# A minibinder against a dictyostelid Mss4-like protein

The starting design was an 84-residue minibinder that laid its third strand along an edge strand of its target, an Mss4-like protein from Dictyostelia.

Target: MENQQPGQQQQQQQEEEQPQLIEREIEGVTVIPPPFIQDPINSDTNIIQKQEVEPSTETRDDTSRDLLKTIHCRLCDCKILTPKNAKLVEKQITLIHKKQSNTAEELKYMWFLPDMFSFENIAFSKDVNATHKYLTCAECEAEVIGIHYISSKENYVAHDRIIYK

Starting binder: MSDAEILQRILSGEEVEEYAREEELSPEAREVARLMRRRYRGQDEVLIVRSEGVAYFVVRRGDFVLMQRIRPDQAANPRNLPFQ

The predicted pose of the binder on its target:
Amino acid sequence: MENQQPGQQQQQQQEEEQPQLIEREIEGVTVIPPPFIQDPINSDTNIIQKQEVEPSTETRDDTSRDLLKTIHCRLCDCKILTPKNAKLVEKQITLIHKKQSNTAEELKYMWFLPDMFSFENIAFSKDVNATHKYLTCAECEAEVIGIHYISSKENYVAHDRIIYK
Amino acid sequence: MSDAEILQRILSGEEVEEYAREEELSPEAREVARLMRRRYRGQDEVLIVRSEGVAYFVVRRGDFVLMQRIRPDQAANPRNLPFQ
Repeated sequence: MENQQPGQQQQQQQEEEQPQLIEREIEGVTVIPPPFIQDPINSDTNIIQKQEVEPSTETRDDTSRDLLKTIHCRLCDCKILTPKNAKLVEKQITLIHKKQSNTAEELKYMWFLPDMFSFENIAFSKDVNATHKYLTCAECEAEVIGIHYISSKENYVAHDRIIYK
Repeated sequence: MSDAEILQRILSGEEVEEYAREEELSPEAREVARLMRRRYRGQDEVLIVRSEGVAYFVVRRGDFVLMQRIRPDQAANPRNLPFQ
């Protein structure tokens, strides 16, 4: 991009460079967003299958598959999930990126939570096609780290998108 | 109304009046809730208190619903709040 998208306060001084994602003060019209979002994954989406290494035995119990370390947001370091509140499973899940992109990643190692009240901090997106919501860190909302399935109420947090402490 | 029903209504986009049992919180946890309310002033928020004193602050911010667990020790050092 050149630069574009929706959120800058002092764009007028930067005529030498952009539109961006533009943002900026487009107008005063209030827009009521719809109650769900269109599926961002479509026939034009480049789906990348990541090669992943199974989480180390420092982070998971070999027998119970329980989480053994605290999960934190990779960007702002807020606490997302504490030990013993999730189990590692292998489940192929395609996750988008929060920034508009034509790529998505198919990931395999997930921390499964049957109950959303096990999170320390989490944010839920709008419904996607009445099937799921994406999950982000509640503090910074910078990236999708997981998925919530609406009918089963299951939650999955991707090993590849977080850090442990 | 159960905590799960309240959260499901919030997640579906319904407007929900504040739901709080603040008298069940310790003074420290109540102070954390007050700090969280100040941060999200002007947005829909709900305090959900589950059994055994565990509580969550839930707020709709833009296109997202945020859920943050309230821990009483956060009152002693606001820099330890998860959104600091």

Binder V65, M67 and R69 paired through their backbones with target F124, I122 and E120. The binder's first helix and sheet surrounded target M116 and F117, while its arginines reached target E120, E139 and E141. All structures here were modeled, so every effect on binding is a prediction, not a measurement. Each variant was built on the reference, the best design up to that point.

## The central strands and their loops

The first variant combined Y to F at position 56 with D to N at position 63. Y56 had packed on target F117 and hydrogen-bonded to its backbone; D63 had paired with the backbone of target K126. It was predicted to bind more tightly and became the reference. In a shifted pose, F56 kept the packing and N63 only grazed the target. The hydroxyl seemed dispensable, though neither substitution could be credited alone.

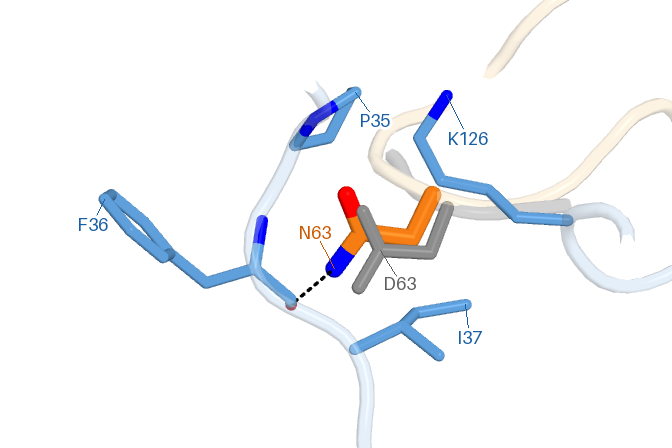
D to N at position 63 near target P35 and K126, with the old side chain gray, the new one orange and target residues blue. Here and below, any dashes link polar atoms that lie close in one sampled model; the description keeps to bonds found in a majority of the models.

Next came R to Q at position 37, F to A at position 64 and V to A at position 65. R37 had no stable contact, F64 lay across target K98, A123 to S125, T136 and E141, and V65 paired with target F124. The variant ranked far lower. A65 kept the pairing, but A64 met only target P35, S125 and K126 as the binder moved, suggesting that the ring's broad footprint mattered.

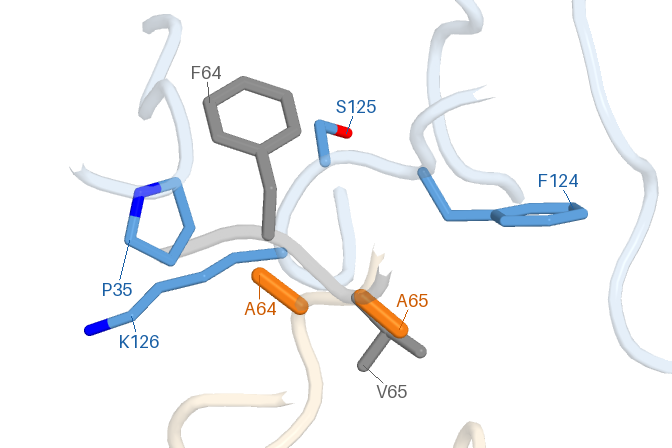
F to A at position 64 and V to A at position 65, with target P35, F124, S125 and K126.

L to G at position 66 removed a side chain resting on target A123 and A138. This was predicted to be harmless but no gain, so leucine stayed. G66 hardly met the target, and binder Y40 found a hydrogen bond to target E139, perhaps offsetting lost contacts.

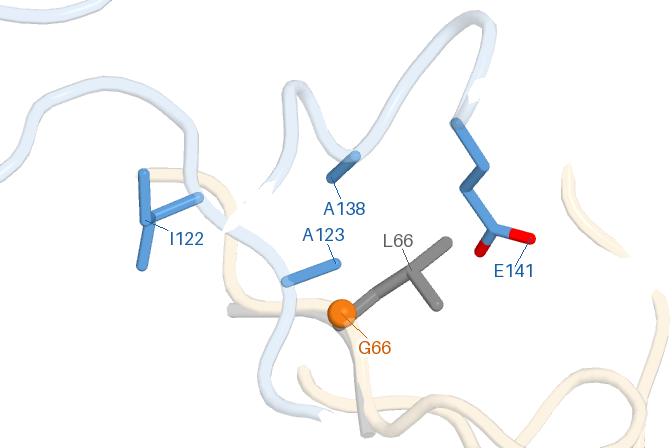
L to G at position 66, with target I122, A123 and A138.

The same leucine was trimmed by L to A at position 66, together with R to Q at position 37, away from the interface. The predicted effect was negative. A66 made as little contact as glycine had, so lost packing alone was a poor explanation; the other substitution or the shifted pose may have contributed.

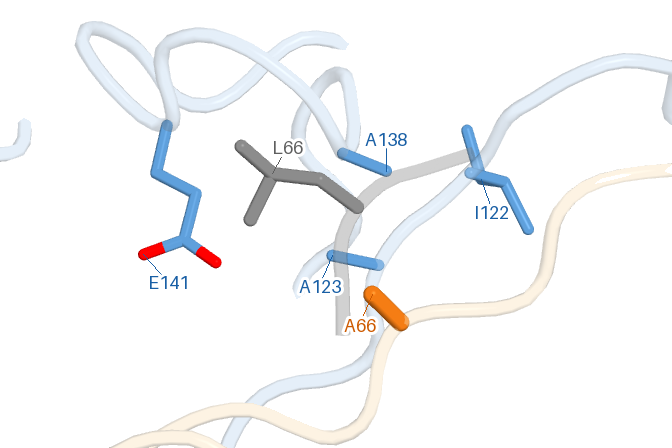
L to A at position 66, with target I122, A123 and A138.

Another variant carried R to Y at position 21, D to G at position 44 and R to V at position 61. Only R61 had engaged the target, bonding to the backbones of A138 and E139 and forming a salt bridge with E141. It was predicted to bind far more weakly. None of the new residues held a contact, and removing a positive charge from this acidic loop was a plausible cause.

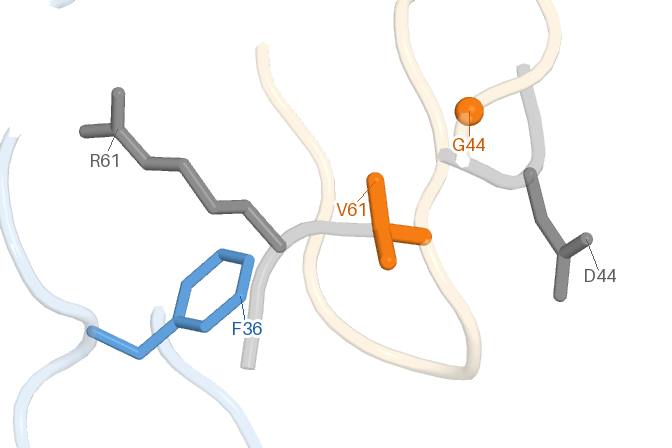
R to V at position 61 and D to G at position 44, with target F36.

F to S at position 56 took away a ring stacked against target F117. It was predicted to impair binding. Serine scarcely reached F117 and the pose shifted, as expected if this site needs nonpolar bulk.

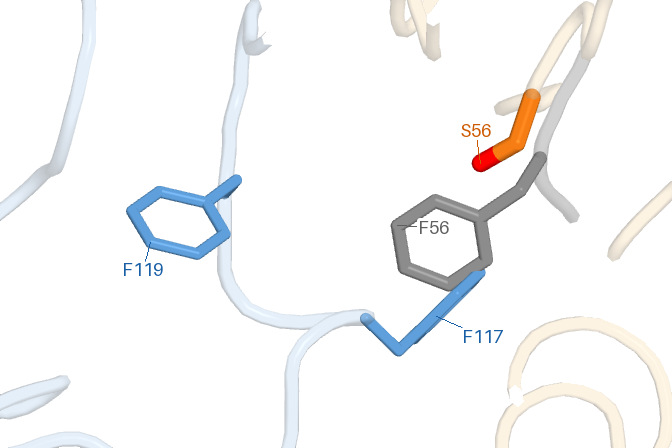
F to S at position 56, with target F117 and F119.

R to K at position 71 altered a salt bridge partner of target E120. The substitution was predicted to be helpful and was carried forward. K71 kept the bridge but lay near the like charge of target K79, so the contacts did not explain the gain.

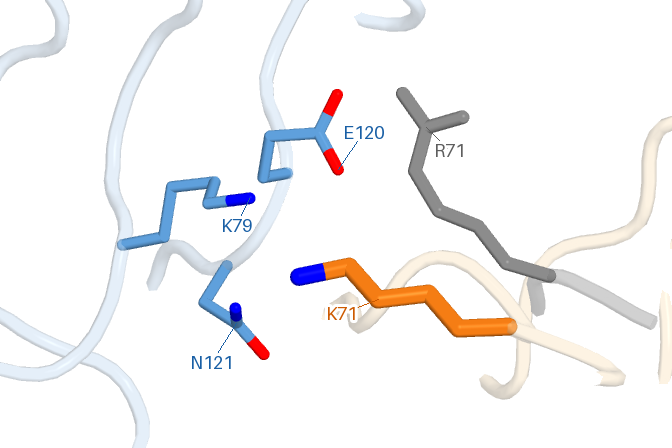
R to K at position 71, with target K79 and E120.

## The helices and the edges of the interface

A to E at position 4, R to E at position 38 and Q to A at position 68 came together. A4 had grazed target F117, R38 had no steady partner, and Q68 had hydrogen-bonded to target N121 and packed on A138. The variant ranked higher and became the reference. The new side chains contributed little contact, but the binder's tail, F83 and Q84, settled against target A138 and E139. The smaller residue at 68 may have made room.

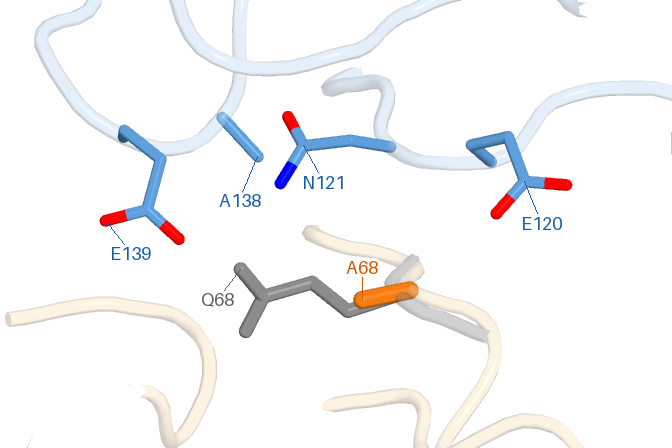
Q to A at position 68, with target N121, A138 and E139.

D to L at position 3 was paired with L to Q at position 11. D3 had touched target F117, while L11 had nestled among target M116, F124 and K133. Binding was predicted to be weaker. L3 packed on M116 and F117, but Q11 turned toward target S125 and K126, probably because an amide suited the greasy site poorly.

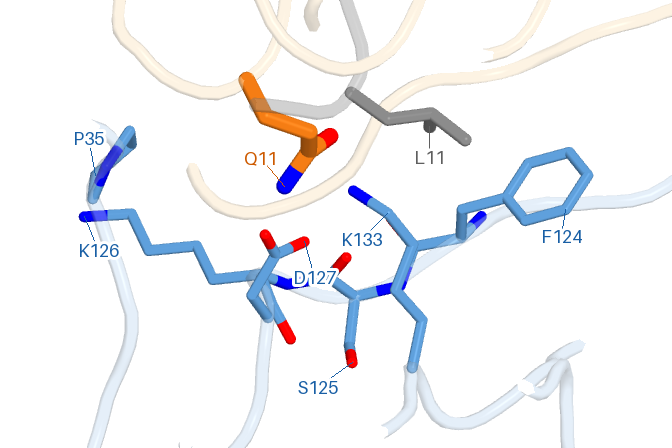
L to Q at position 11, with target F124, S125, K126 and K133.

N to Q at position 63 and Q to R at position 84 changed residues hydrogen-bonded to target K126 and E139, respectively. The predicted effect was neutral, and the reference stood. Both bonds survived; the one at 84 used the binder's backbone, which likely made the side chain unimportant.

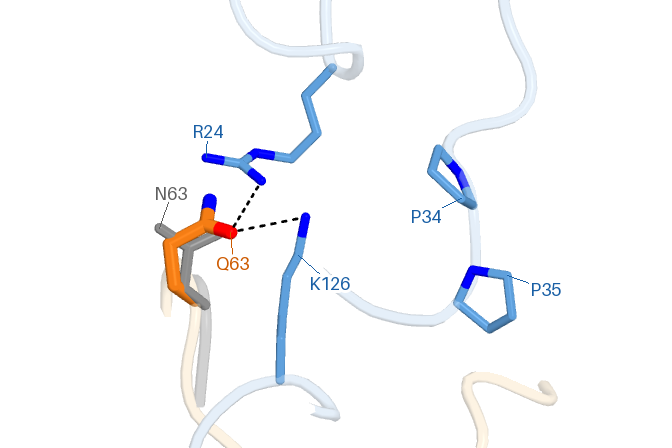
N to Q at position 63, with target P35 and K126.

## Around target F117 and A138

E to D at position 4, R to G at position 50 and L to E at position 66 followed. E4 had brushed target F117, R50 had packed on it, and L66 had covered target A123 and A138. This variant ranked far lower. D4 gained a salt bridge with target K153, but G50 lost contact, E66 sat near target E141, and binder R61 lost its bridge to that glutamate. Repulsion and lost packing probably both counted.

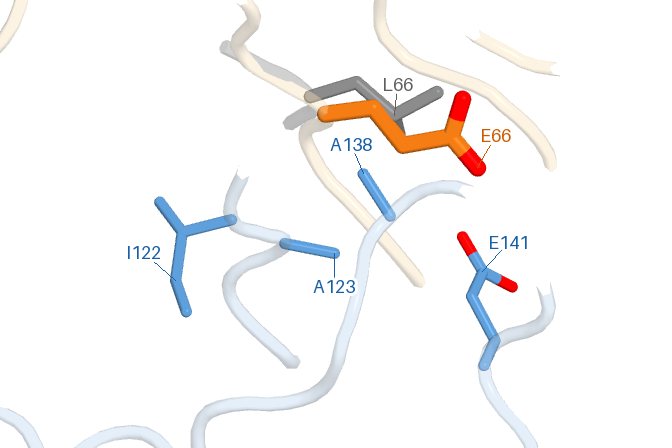
L to E at position 66, with target A123, A138 and E141.

Q to E at position 8, A to F at position 68 and N to P at position 80 were then combined. Q8 had rested on target M116 and K153, A68 had skimmed target E120 and N121, and N80 was free. Predicted binding was essentially unchanged, and none was kept. E8 formed a salt bridge with K153, and F68 packed on target N121 and A138 while binder F83 let go, apparently an even trade.

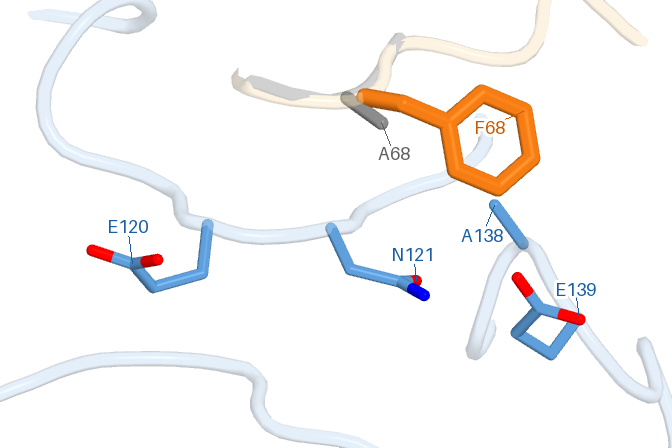
A to F at position 68, with target N121 and A138.

Q to N at position 8, F to P at position 56 and L to M at position 66 altered the contacts with target M116 and K153, with F117, and with A123 and A138, respectively. The predicted effect was strongly negative. N8 largely withdrew, while P56 and M66 kept their partners, but binder I48 and R50 left F117. Proline, lacking a backbone NH, may have distorted the sheet.

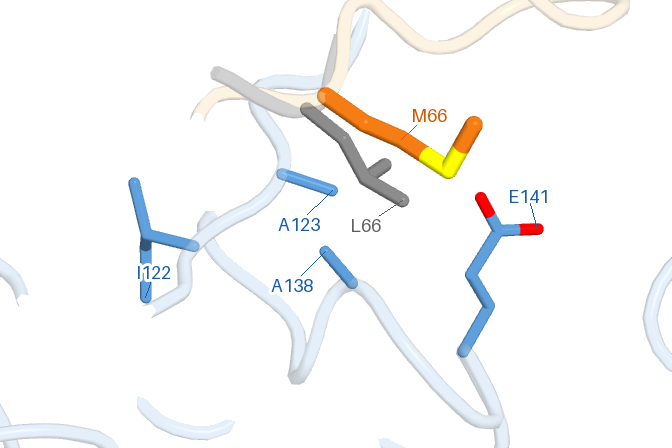
L to M at position 66, with target A123 and A138.

F to K at position 56, on its own, replaced the ring against target F117. It was predicted to impair binding severely. K56 still packed there and even hydrogen-bonded to the backbones of target F117 and F119. Those bonds presumably could not repay the cost of putting a charge in a nonpolar site.

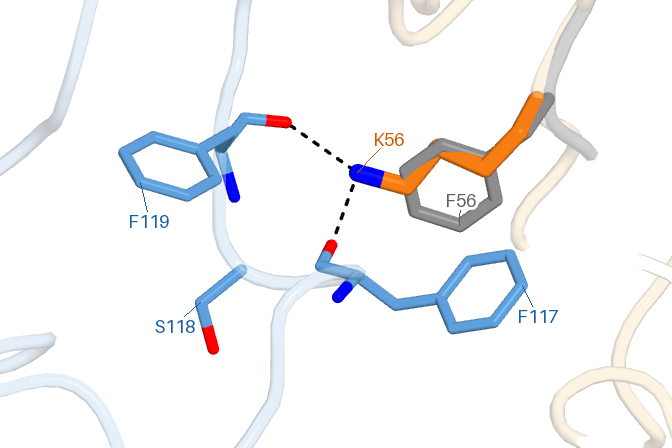
F to K at position 56, with target F117 and F119.

## The face around target M116

L to Y at position 7 came with F to Q at position 83. L7 had packed on target M116 and F117, and F83 had held target A138 and E139. The variant was predicted to bind much more weakly. Y7 left F117 for target H148 and K153, and Q83 lost contact. Either the oversized ring or the released tail could have been responsible.

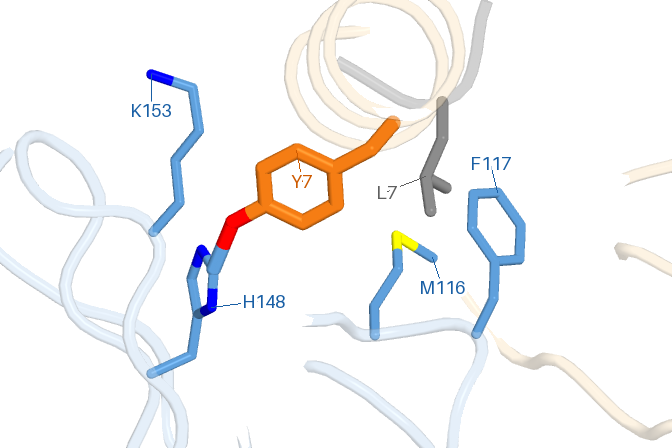
L to Y at position 7, with target M116, F117, H148 and K153.

D to E at position 3, L to Y at position 11 and L to F at position 81 were tried together. D3 had lain on target F117, L11 among target M116, F124 and K133, and L81 loosely beside target E139. The combination ranked far lower. E3 reached M116 as well and F81 held nothing, while Y11 swung toward target S125 and K126. As with glutamine there, binder L7 lost F117, suggesting that L11 seated the helix.

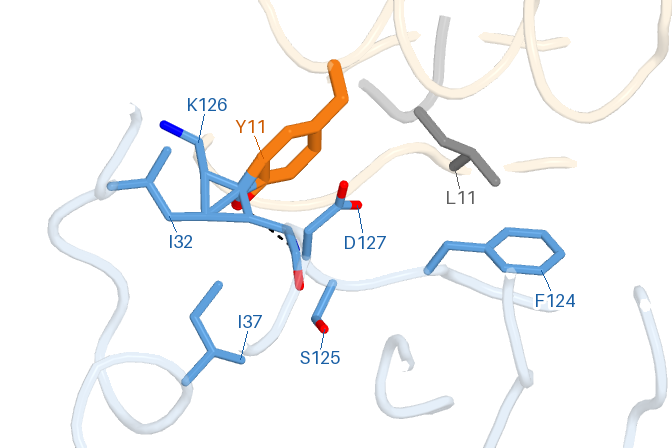
L to Y at position 11, with target F124, S125 and K126.

Q to E at position 8, R to E at position 50 and M to L at position 67 made up another variant. Q8 had touched target M116 and K153, R50 target F117, and M67 both F117 and I122. It was predicted to be very harmful. L67 kept methionine's contacts, E8 loosened and E50 lost the target. Since E8 had been tolerated earlier, suspicion fell on position 50, though leucine's branching may also have fitted poorly.

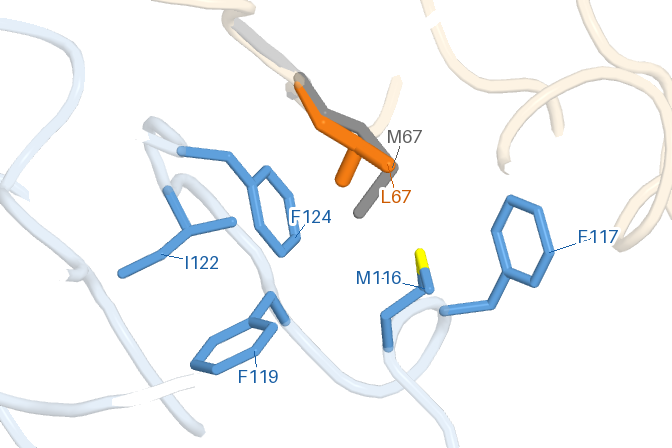
M to L at position 67, with target M116, F117 and I122.

## What the target wants

The best design carried E4, E38, F56, N63, A68 and K71. It ranked far higher than the start, with a confidently predicted interface.

Final binder: MSDEEILQRILSGEEVEEYAREEELSPEAREVARLMRERYRGQDEVLIVRSEGVAFFVVRRGNFVLMARIKPDQAANPRNLPFQ

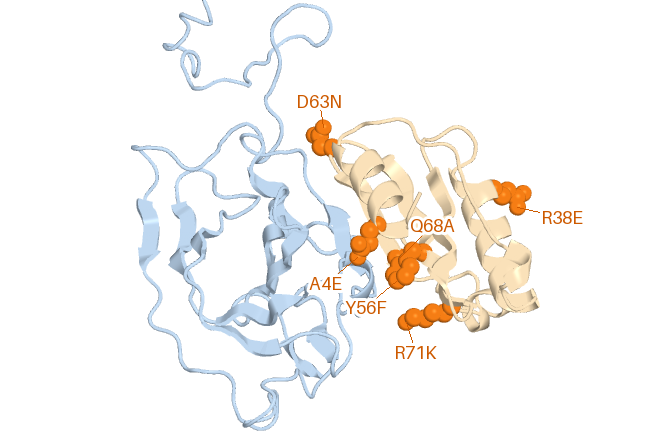
The final complex, with the target pale blue, the binder pale orange and side chains that differ from the start as orange spheres.

The predictions favor a binder that pairs its strand with target E120, I122 and F124 and encloses target M116 and F117 in nonpolar surface. That means an aromatic ring at binder position 56, leucines at 7 and 11, and probably the long side chains of R50 and M67. They also favor the broad ring of F64, and positive charges at 61, 69 and 71 facing target E141 and E120. Binder positions 63, 68 and 84 appear more permissive, and 66 tolerated glycine.

The models argue against small polar or charged residues at 56 and, less directly because substitutions came in groups, against proline there, tyrosine at 7 or 11, glutamine at 11, and acids at 50 or 66. New hydrogen bonds did not make up for disturbed packing around target M116 and F117.